# A Minibinder Against a Helical Face of a Hemerythrin-Like Protein

The surface covered by this binder is a largely helical face of the hemerythrin-like metal-binding protein from Sulfuricella, with nonpolar side chains in the middle and polar or charged ones around the rim. The binder, 82 residues long, lays its first two helices across it. All structures here are computed, and each effect on binding is estimated from the modelled interface rather than measured.

Target sequence: MADAVPWKKEYSVNDPELDEQHKLLIQMINDLHGVIVKKHDPGTVCEVLARLIHYTRTHFEEEEALMRNSDFPGYEAHKARHEQFINEVEALKRRAKMSHGSEQLVGMEMLFKLKDWLVDHIVVMDMDYSRHVQSRSAVRGTVKSWLGKFG

Starting binder sequence: DRAKEIIKNAFKILNKAADEYTELFDFMIETGNEEMKKLLALHRKAFDIKDTATEEEAEKLEKAAKKAEKELKDYAEKLKAQ

Backbone model:
Amino acid sequence: MADAVPWKKEYSVNDPELDEQHKLLIQMINDLHGVIVKKHDPGTVCEVLARLIHYTRTHFEEEEALMRNSDFPGYEAHKARHEQFINEVEALKRRAKMSHGSEQLVGMEMLFKLKDWLVDHIVVMDMDYSRHVQSRSAVRGTVKSWLGKFG
Amino acid sequence: DRAKEIIKNAFKILNKAADEYTELFDFMIETGNEEMKKLLALHRKAFDIKDTATEEEAEKLEKAAKKAEKELKDYAEKLKAQ
């Protein structure tokens, strides 16, 4: 089955740990796409949605910790976008569970949302974080947490 | 109670339409298809108001769902004719 979102070099934020997490998110999006296109049973759709949401929470928690530890000035804005996305996908999961027969349609809405969200979040916002970390590391020639050179 | 039955029918209409046109879904995602987006928005609206809708709100939603189903069907038929 062809991938709905193939990994591209442009998605790299030059952080191997974050890149691997983003690849897993993309794989879960492609798994959901396959389940929807093949019209899998409602239980399978709900299971894939739940796994995607759970991993997304874990990924966001790790990103937020990294941003706090590096004193990233965009941390609060990034956290707020994380919370908004999680609230939206949790609402979709509830709709699938509480509206019998809606699992296919909810899966479709999740895929529309993820396509629009993924590029903005992973490439634009997470790249801003990576550039912050790298600009500080370039002064010292190594990748390190923020050292206060500019205050 | 009658409002809830009307909204339940709107859910049926919207879910059936989405299921019926799954084979076009890849194309709809790639193009950002407006008919499918409208159908998804109506489903979200139906869920949001399912416990609080007046009979008038429920009837308006069901009418919109039927219209959205027809628009998606017409789009799909035009696409297949090409």

The target's nonpolar patch comprises I36, V37, L105, M108, L111 and F112, and its rim includes H33, K39, R95, S102, Q104, E109 and K115. Every substitution is made in the binder, and each variant is built on and compared with the baseline, the best design up to that point.

## 1. Positions 26 and 44

D to F at position 26, with R to L at position 44, is predicted to be very harmful. The phenylalanine trades a hydrogen bond to target H33 for packing against H33, I36, V37 and L111, while the leucine gives up a salt bridge to target E109. Binder F25 and M36 both lose target F112, suggesting that the new ring disturbs existing packing, although neither substitution is tested alone.

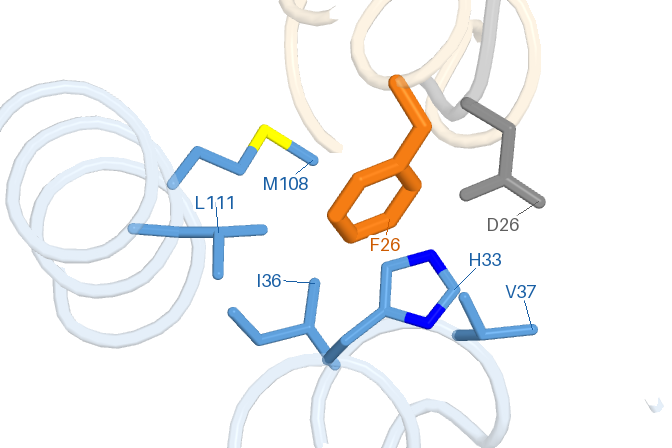
D to F at position 26, with the old side chain gray, the new one orange, and target H33, I36, V37, M108 and L111 blue. Here and below, any dashes link polar atoms that lie close in one sampled model; the text counts only contacts that most of the models share.

## 2. Positions 44 and 47

This variant combines R to Y at position 44 with F to Y at position 47, and is predicted to be severely harmful. In the baseline, both residues lie against target R95, with the arginine also reaching E109 and the phenylalanine M98. The variant cannot be placed reliably on the target, so the cause remains unclear.

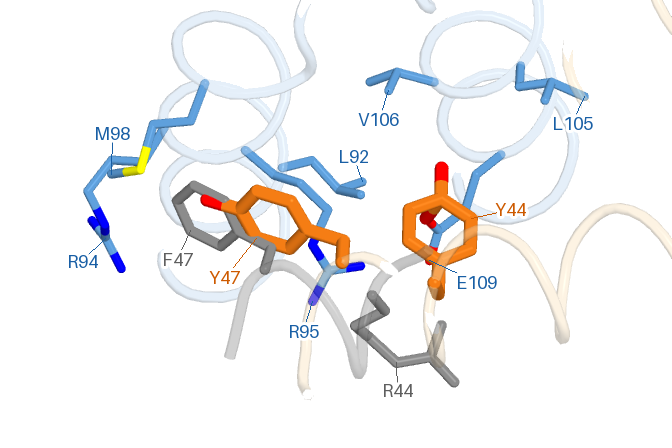
R to Y at position 44 and F to Y at position 47, with target R95, M98 and E109.

## 3. Positions 25 and 43

Changing F to Y at position 25 and H to W at position 43 is predicted to be strongly harmful. Binder F25 normally sits among target I36, M108, L111 and F112, while binder H43 hydrogen-bonds to target R95 and S102. No dependable binding arrangement emerges. A hydroxyl in nonpolar surroundings and an oversized ring at a polar site are both plausible liabilities.

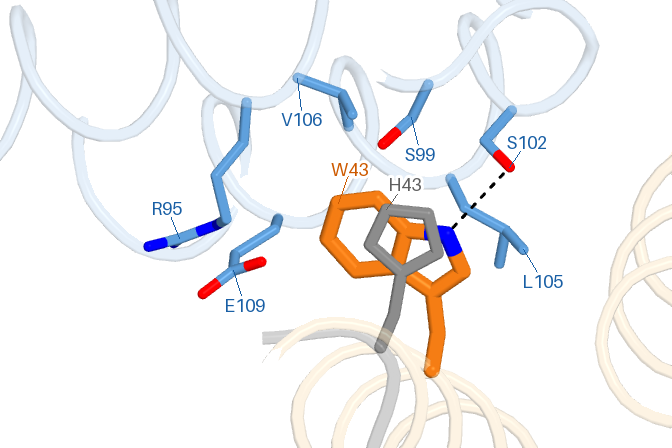
H to W at position 43, with target R95, S102 and L105.

## 4. Positions 28 and 47

Together, M to Q at position 28 and F to M at position 47 are predicted to be very harmful. The glutamine loses a faint contact with target F112. The methionine only grazes target R95, where the ring had covered both R95 and M98, and some packing elsewhere also disappears. A flat ring may support these long target side chains better than a flexible chain does.

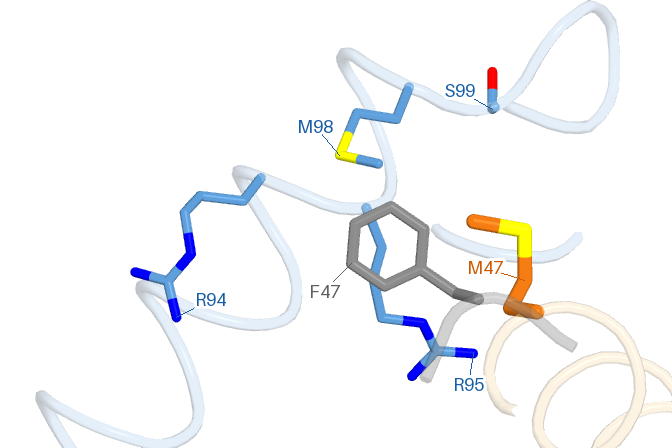
F to M at position 47, with target R94, R95, M98 and S99.

## 5. Positions 11 and 29

The pairing of F to Y at position 11 with I to V at position 29 is predicted to be harmful. Either ring at position 11 merely brushes target S99 and S102. The clearer change is at position 29, where close packing with target L111, F112 and K115 fades and a backbone hydrogen bond to K115 is lost. Valine, one carbon smaller, probably lacks the reach.

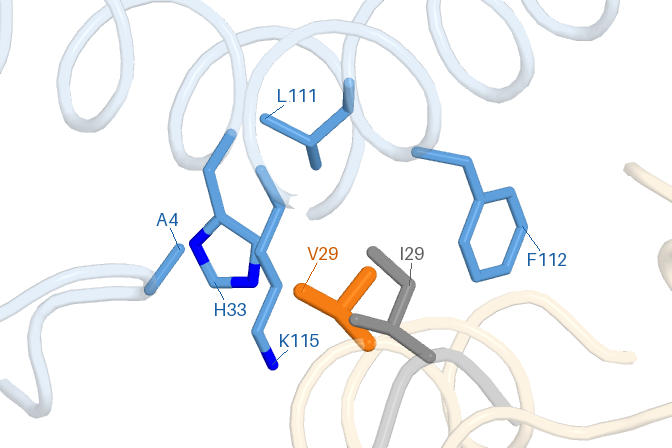
I to V at position 29, with target L111, F112 and K115.

## 6. Positions 11, 22 and 36

A variant carrying F to T at position 11, T to Q at position 22 and M to R at position 36 is predicted to be severely harmful. Binder F11 is peripheral, but T22 fits among target V37, K39 and M108 and hydrogen-bonds to Q104. Binder M36 rests on target M108 and F112, an unpromising place for a charge. The modelled complex is too uncertain to show which substitution matters.

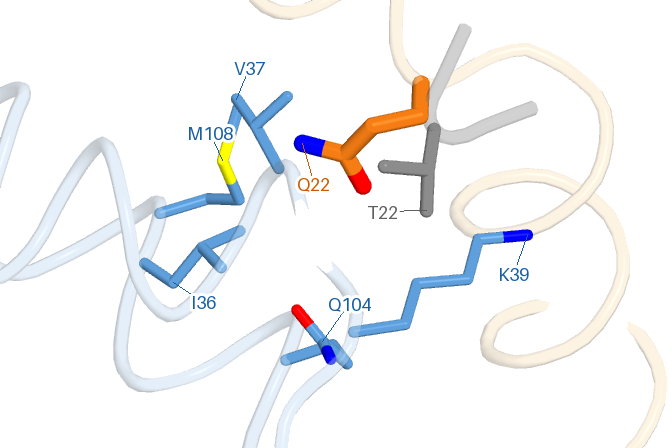
T to Q at position 22, with target V37, K39, Q104 and M108.

## 7. Positions 28, 29 and 74

M to F at position 28, I to L at position 29 and D to E at position 74 are jointly predicted to be helpful. The leucine keeps the packing with target L111, F112 and K115, though not the backbone hydrogen bond. Position 28 still only skims target F112, and position 74, on the third helix, has no lasting contact.

Elsewhere, binder K37 gains a salt bridge to target D116. Leucine and glutamate also favor helices more than the residues they replace, which may contribute, but no single substitution can be credited. All three enter the baseline.

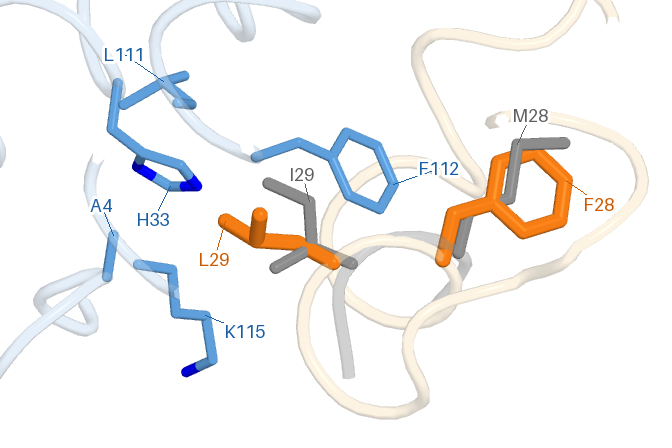
I to L at position 29 and M to F at position 28, with target L111, F112 and K115.

## 8. Positions 14, 25 and 29

Combining L to I at position 14, F to L at position 25 and L to P at position 29 is predicted to be strongly harmful. Position 14 stays marginal. Position 25 leaves target I36, M108 and L111 for V37, and the proline holds target K115 only through a backbone hydrogen bond. Proline may distort the first helix, which would explain why binder N15 and T22 also lose hydrogen bonds.

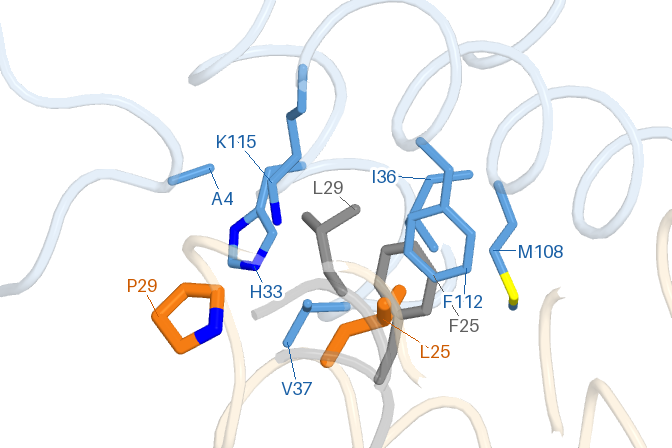
F to L at position 25 and L to P at position 29, with target H33, V37, F112 and K115.

## 9. Positions 19, 25 and 26

With D to A at position 19, F to Y at position 25 and D to H at position 26, the change is predicted to be very harmful. Alanine cannot keep the salt bridge to target K39, and the histidine loses the hydrogen bond to target H33. The tyrosine retains target I36 and M108 but leaves L111 and F112. Rim and center both suffer, so the cost may be shared.

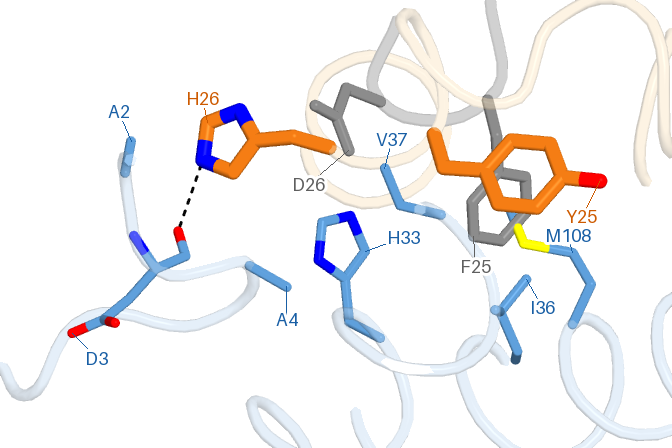
F to Y at position 25 and D to H at position 26, with target H33, I36, V37 and M108.

## 10. Positions 29 and 43

L to N at position 29 plus H to Y at position 43 is predicted to be highly harmful. The polar asparagine abandons target L111 and F112. The tyrosine adds packing, including against target V106, but lacks histidine's hydrogen bonds to R95 and S102. Binder D19 also loses its salt bridge. The added bulk apparently cannot make up for these losses.

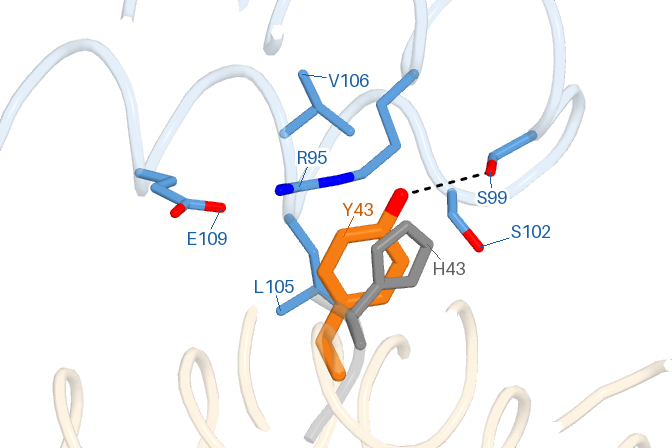
H to Y at position 43, with target R95, S102, L105 and V106.

## 11. Positions 11 and 40

This variant joins F to M at position 11 with L to F at position 40, and is predicted to be very helpful. Position 11 remains at the fringe, and position 40 meets the same target residues: L105, M108, E109 and F112. The salt bridge from binder K37 to target D116 disappears, as does packing between binder L39 and target L105.

The contacts alone do not explain the gain. The larger ring may fill the nonpolar site more completely, but its effect is not isolated. Both substitutions join the baseline.

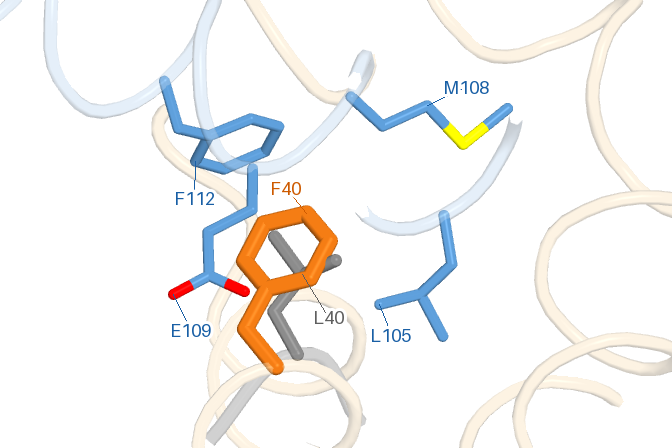
L to F at position 40, with target L105, M108, E109 and F112.

## 12. Positions 14, 15 and 47

Taken together, L to R at position 14, N to F at position 15 and F to Y at position 47 are predicted to be severely harmful. The tyrosine preserves packing with target R95 and M98, and the arginine forfeits only a light touch on target L105. Position 15, however, loses its hydrogen bonds to target S102 and the G101 backbone, and binder D19 loses its bonds to target K39. These missing polar anchors are a likely cause.

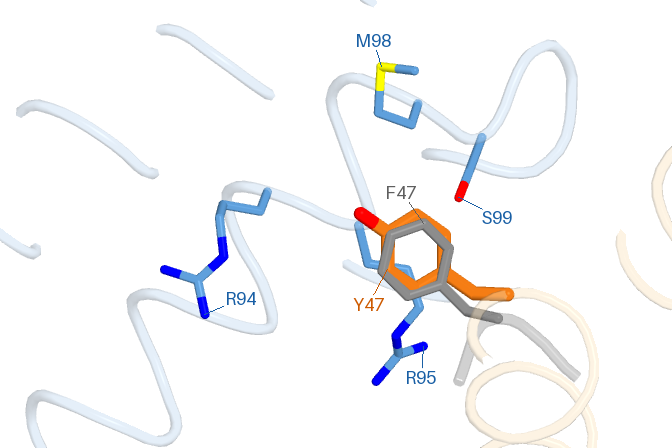
F to Y at position 47, with target R94, R95, M98 and S99.

## 13. Positions 26 and 47

Changing D to N at position 26 and F to H at position 47 is predicted to be harmless, with no clear gain, so the baseline stands. Asparagine keeps the hydrogen bond to target H33, suggesting that a charge is unnecessary here. Histidine still presents a flat ring to target R95 and M98, and adds a hydrogen bond to S99.

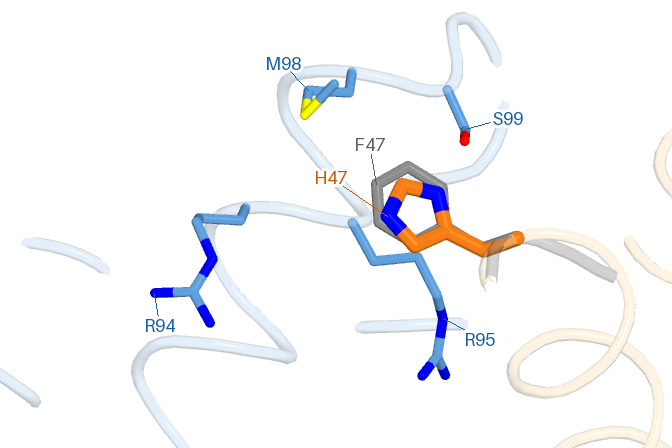
F to H at position 47, with target R95, M98 and S99.

## 14. Positions 26 and 44

D to S at position 26, with R to S at position 44, is predicted to be neutral and is not carried forward. Serine also hydrogen-bonds to target H33. At position 44, the salt bridge to target E109 goes, but so does a positive charge close to target R95. Lost attraction and relieved repulsion may roughly cancel.

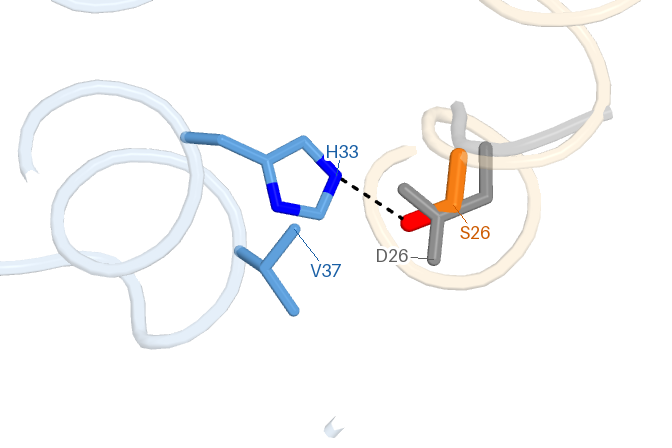
D to S at position 26, with target H33 and V37.

## 15. Positions 8 and 25

The pairing of K to Q at position 8 with F to L at position 25 is predicted to be harmless, leaving the baseline unchanged. Position 8 does not engage the target. The leucine keeps only target M108, and binder L29 loses target K115, but binder F28 settles against target F112, perhaps compensating. This tolerance points toward proline as the main problem in variant 8, although the baselines differ.

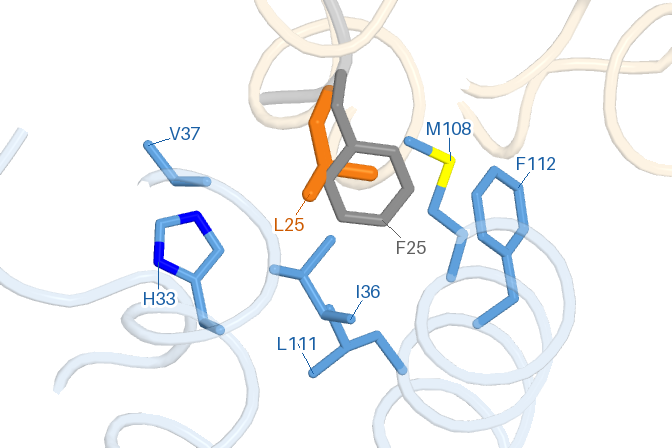
F to L at position 25, with target I36, M108, L111 and F112.

## 16. Positions 37, 40 and 47

A variant with K to L at position 37, F to K at position 40 and F to E at position 47 is predicted to be strongly harmful. In the baseline, binder K37 and F40 both lean on target F112, and binder F47 covers target R95 and M98. No trustworthy placement is found for the variant. Replacing both rings with charges probably makes these surfaces costly to bury.

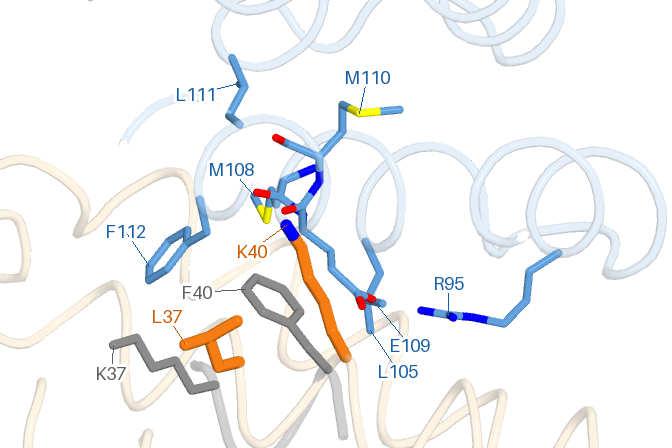
F to K at position 40 and K to L at position 37, overlaid on the earlier design's pose, with target L105, M108, E109 and F112.

## 17. Positions 22 and 28

T to S at position 22 and F to Q at position 28 are together predicted to be harmful. Serine keeps target M108 and gains a backbone hydrogen bond to H33, but loses V37, K39 and Q104. The glutamine drops a faint contact with target F112. Binder N15 switches partners and D26 loses its hydrogen bond, suggesting that the first helix shifts, possibly for want of threonine's methyl group.

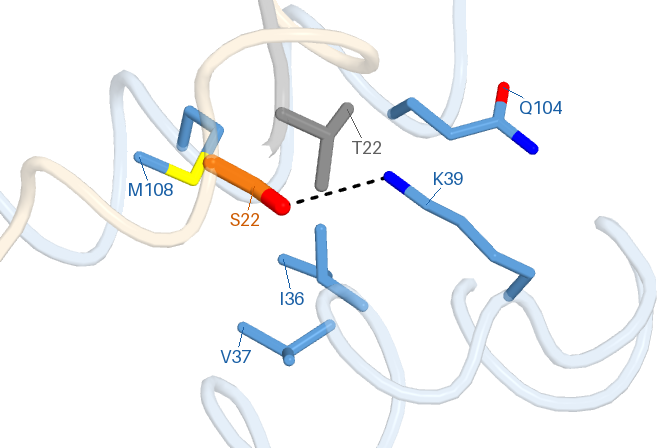
T to S at position 22, with target V37, K39, Q104 and M108.

## What this target wants from a binder

The best design is variant 11, whose predicted interface is confident and far better than the starting one. It carries F to M at position 11, M to F at position 28, I to L at position 29, L to F at position 40 and D to E at position 74.

Final binder sequence: DRAKEIIKNAMKILNKAADEYTELFDFFLETGNEEMKKLFALHRKAFDIKDTATEEEAEKLEKAAKKAEKELKEYAEKLKAQ

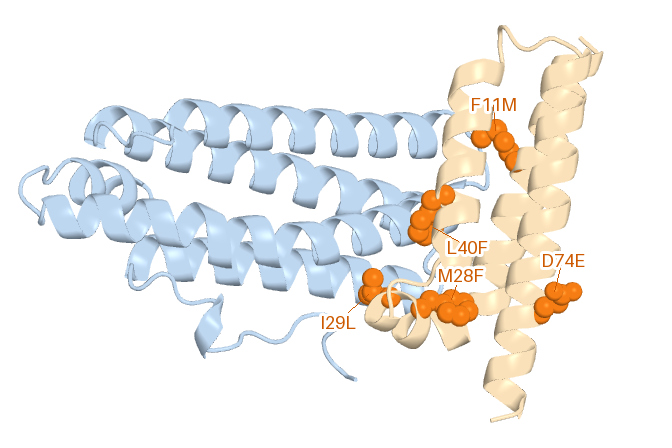
The whole final complex, with the target pale blue, the binder pale orange and side chains that differ from the start as orange spheres.

At the center, the predictions favor substantial nonpolar side chains: binder F25, L29, M36 and F40 together cover target L105, M108, L111 and F112. Leucine can be tolerated at position 25. Position 47 appears to suit a flat ring, phenylalanine or histidine, against target R95 and M98.

At the rim, they favor compact polar groups. Binder N15 pairs with target G101 and S102, binder D19 with target K39, binder T22 with target Q104, and binder H43 with target R95 and S102. Binder E30 adds a salt bridge to target K115. Position 26 accepts aspartate, asparagine or serine opposite target H33, while the salt bridge from position 44 seems dispensable.

The predictions disfavor charges over the nonpolar patch, tyrosine at position 25, larger rings at position 43, rings at positions 15 and 26, and valine, asparagine or proline at position 29. Because every variant combines substitutions, each of these preferences is an inference.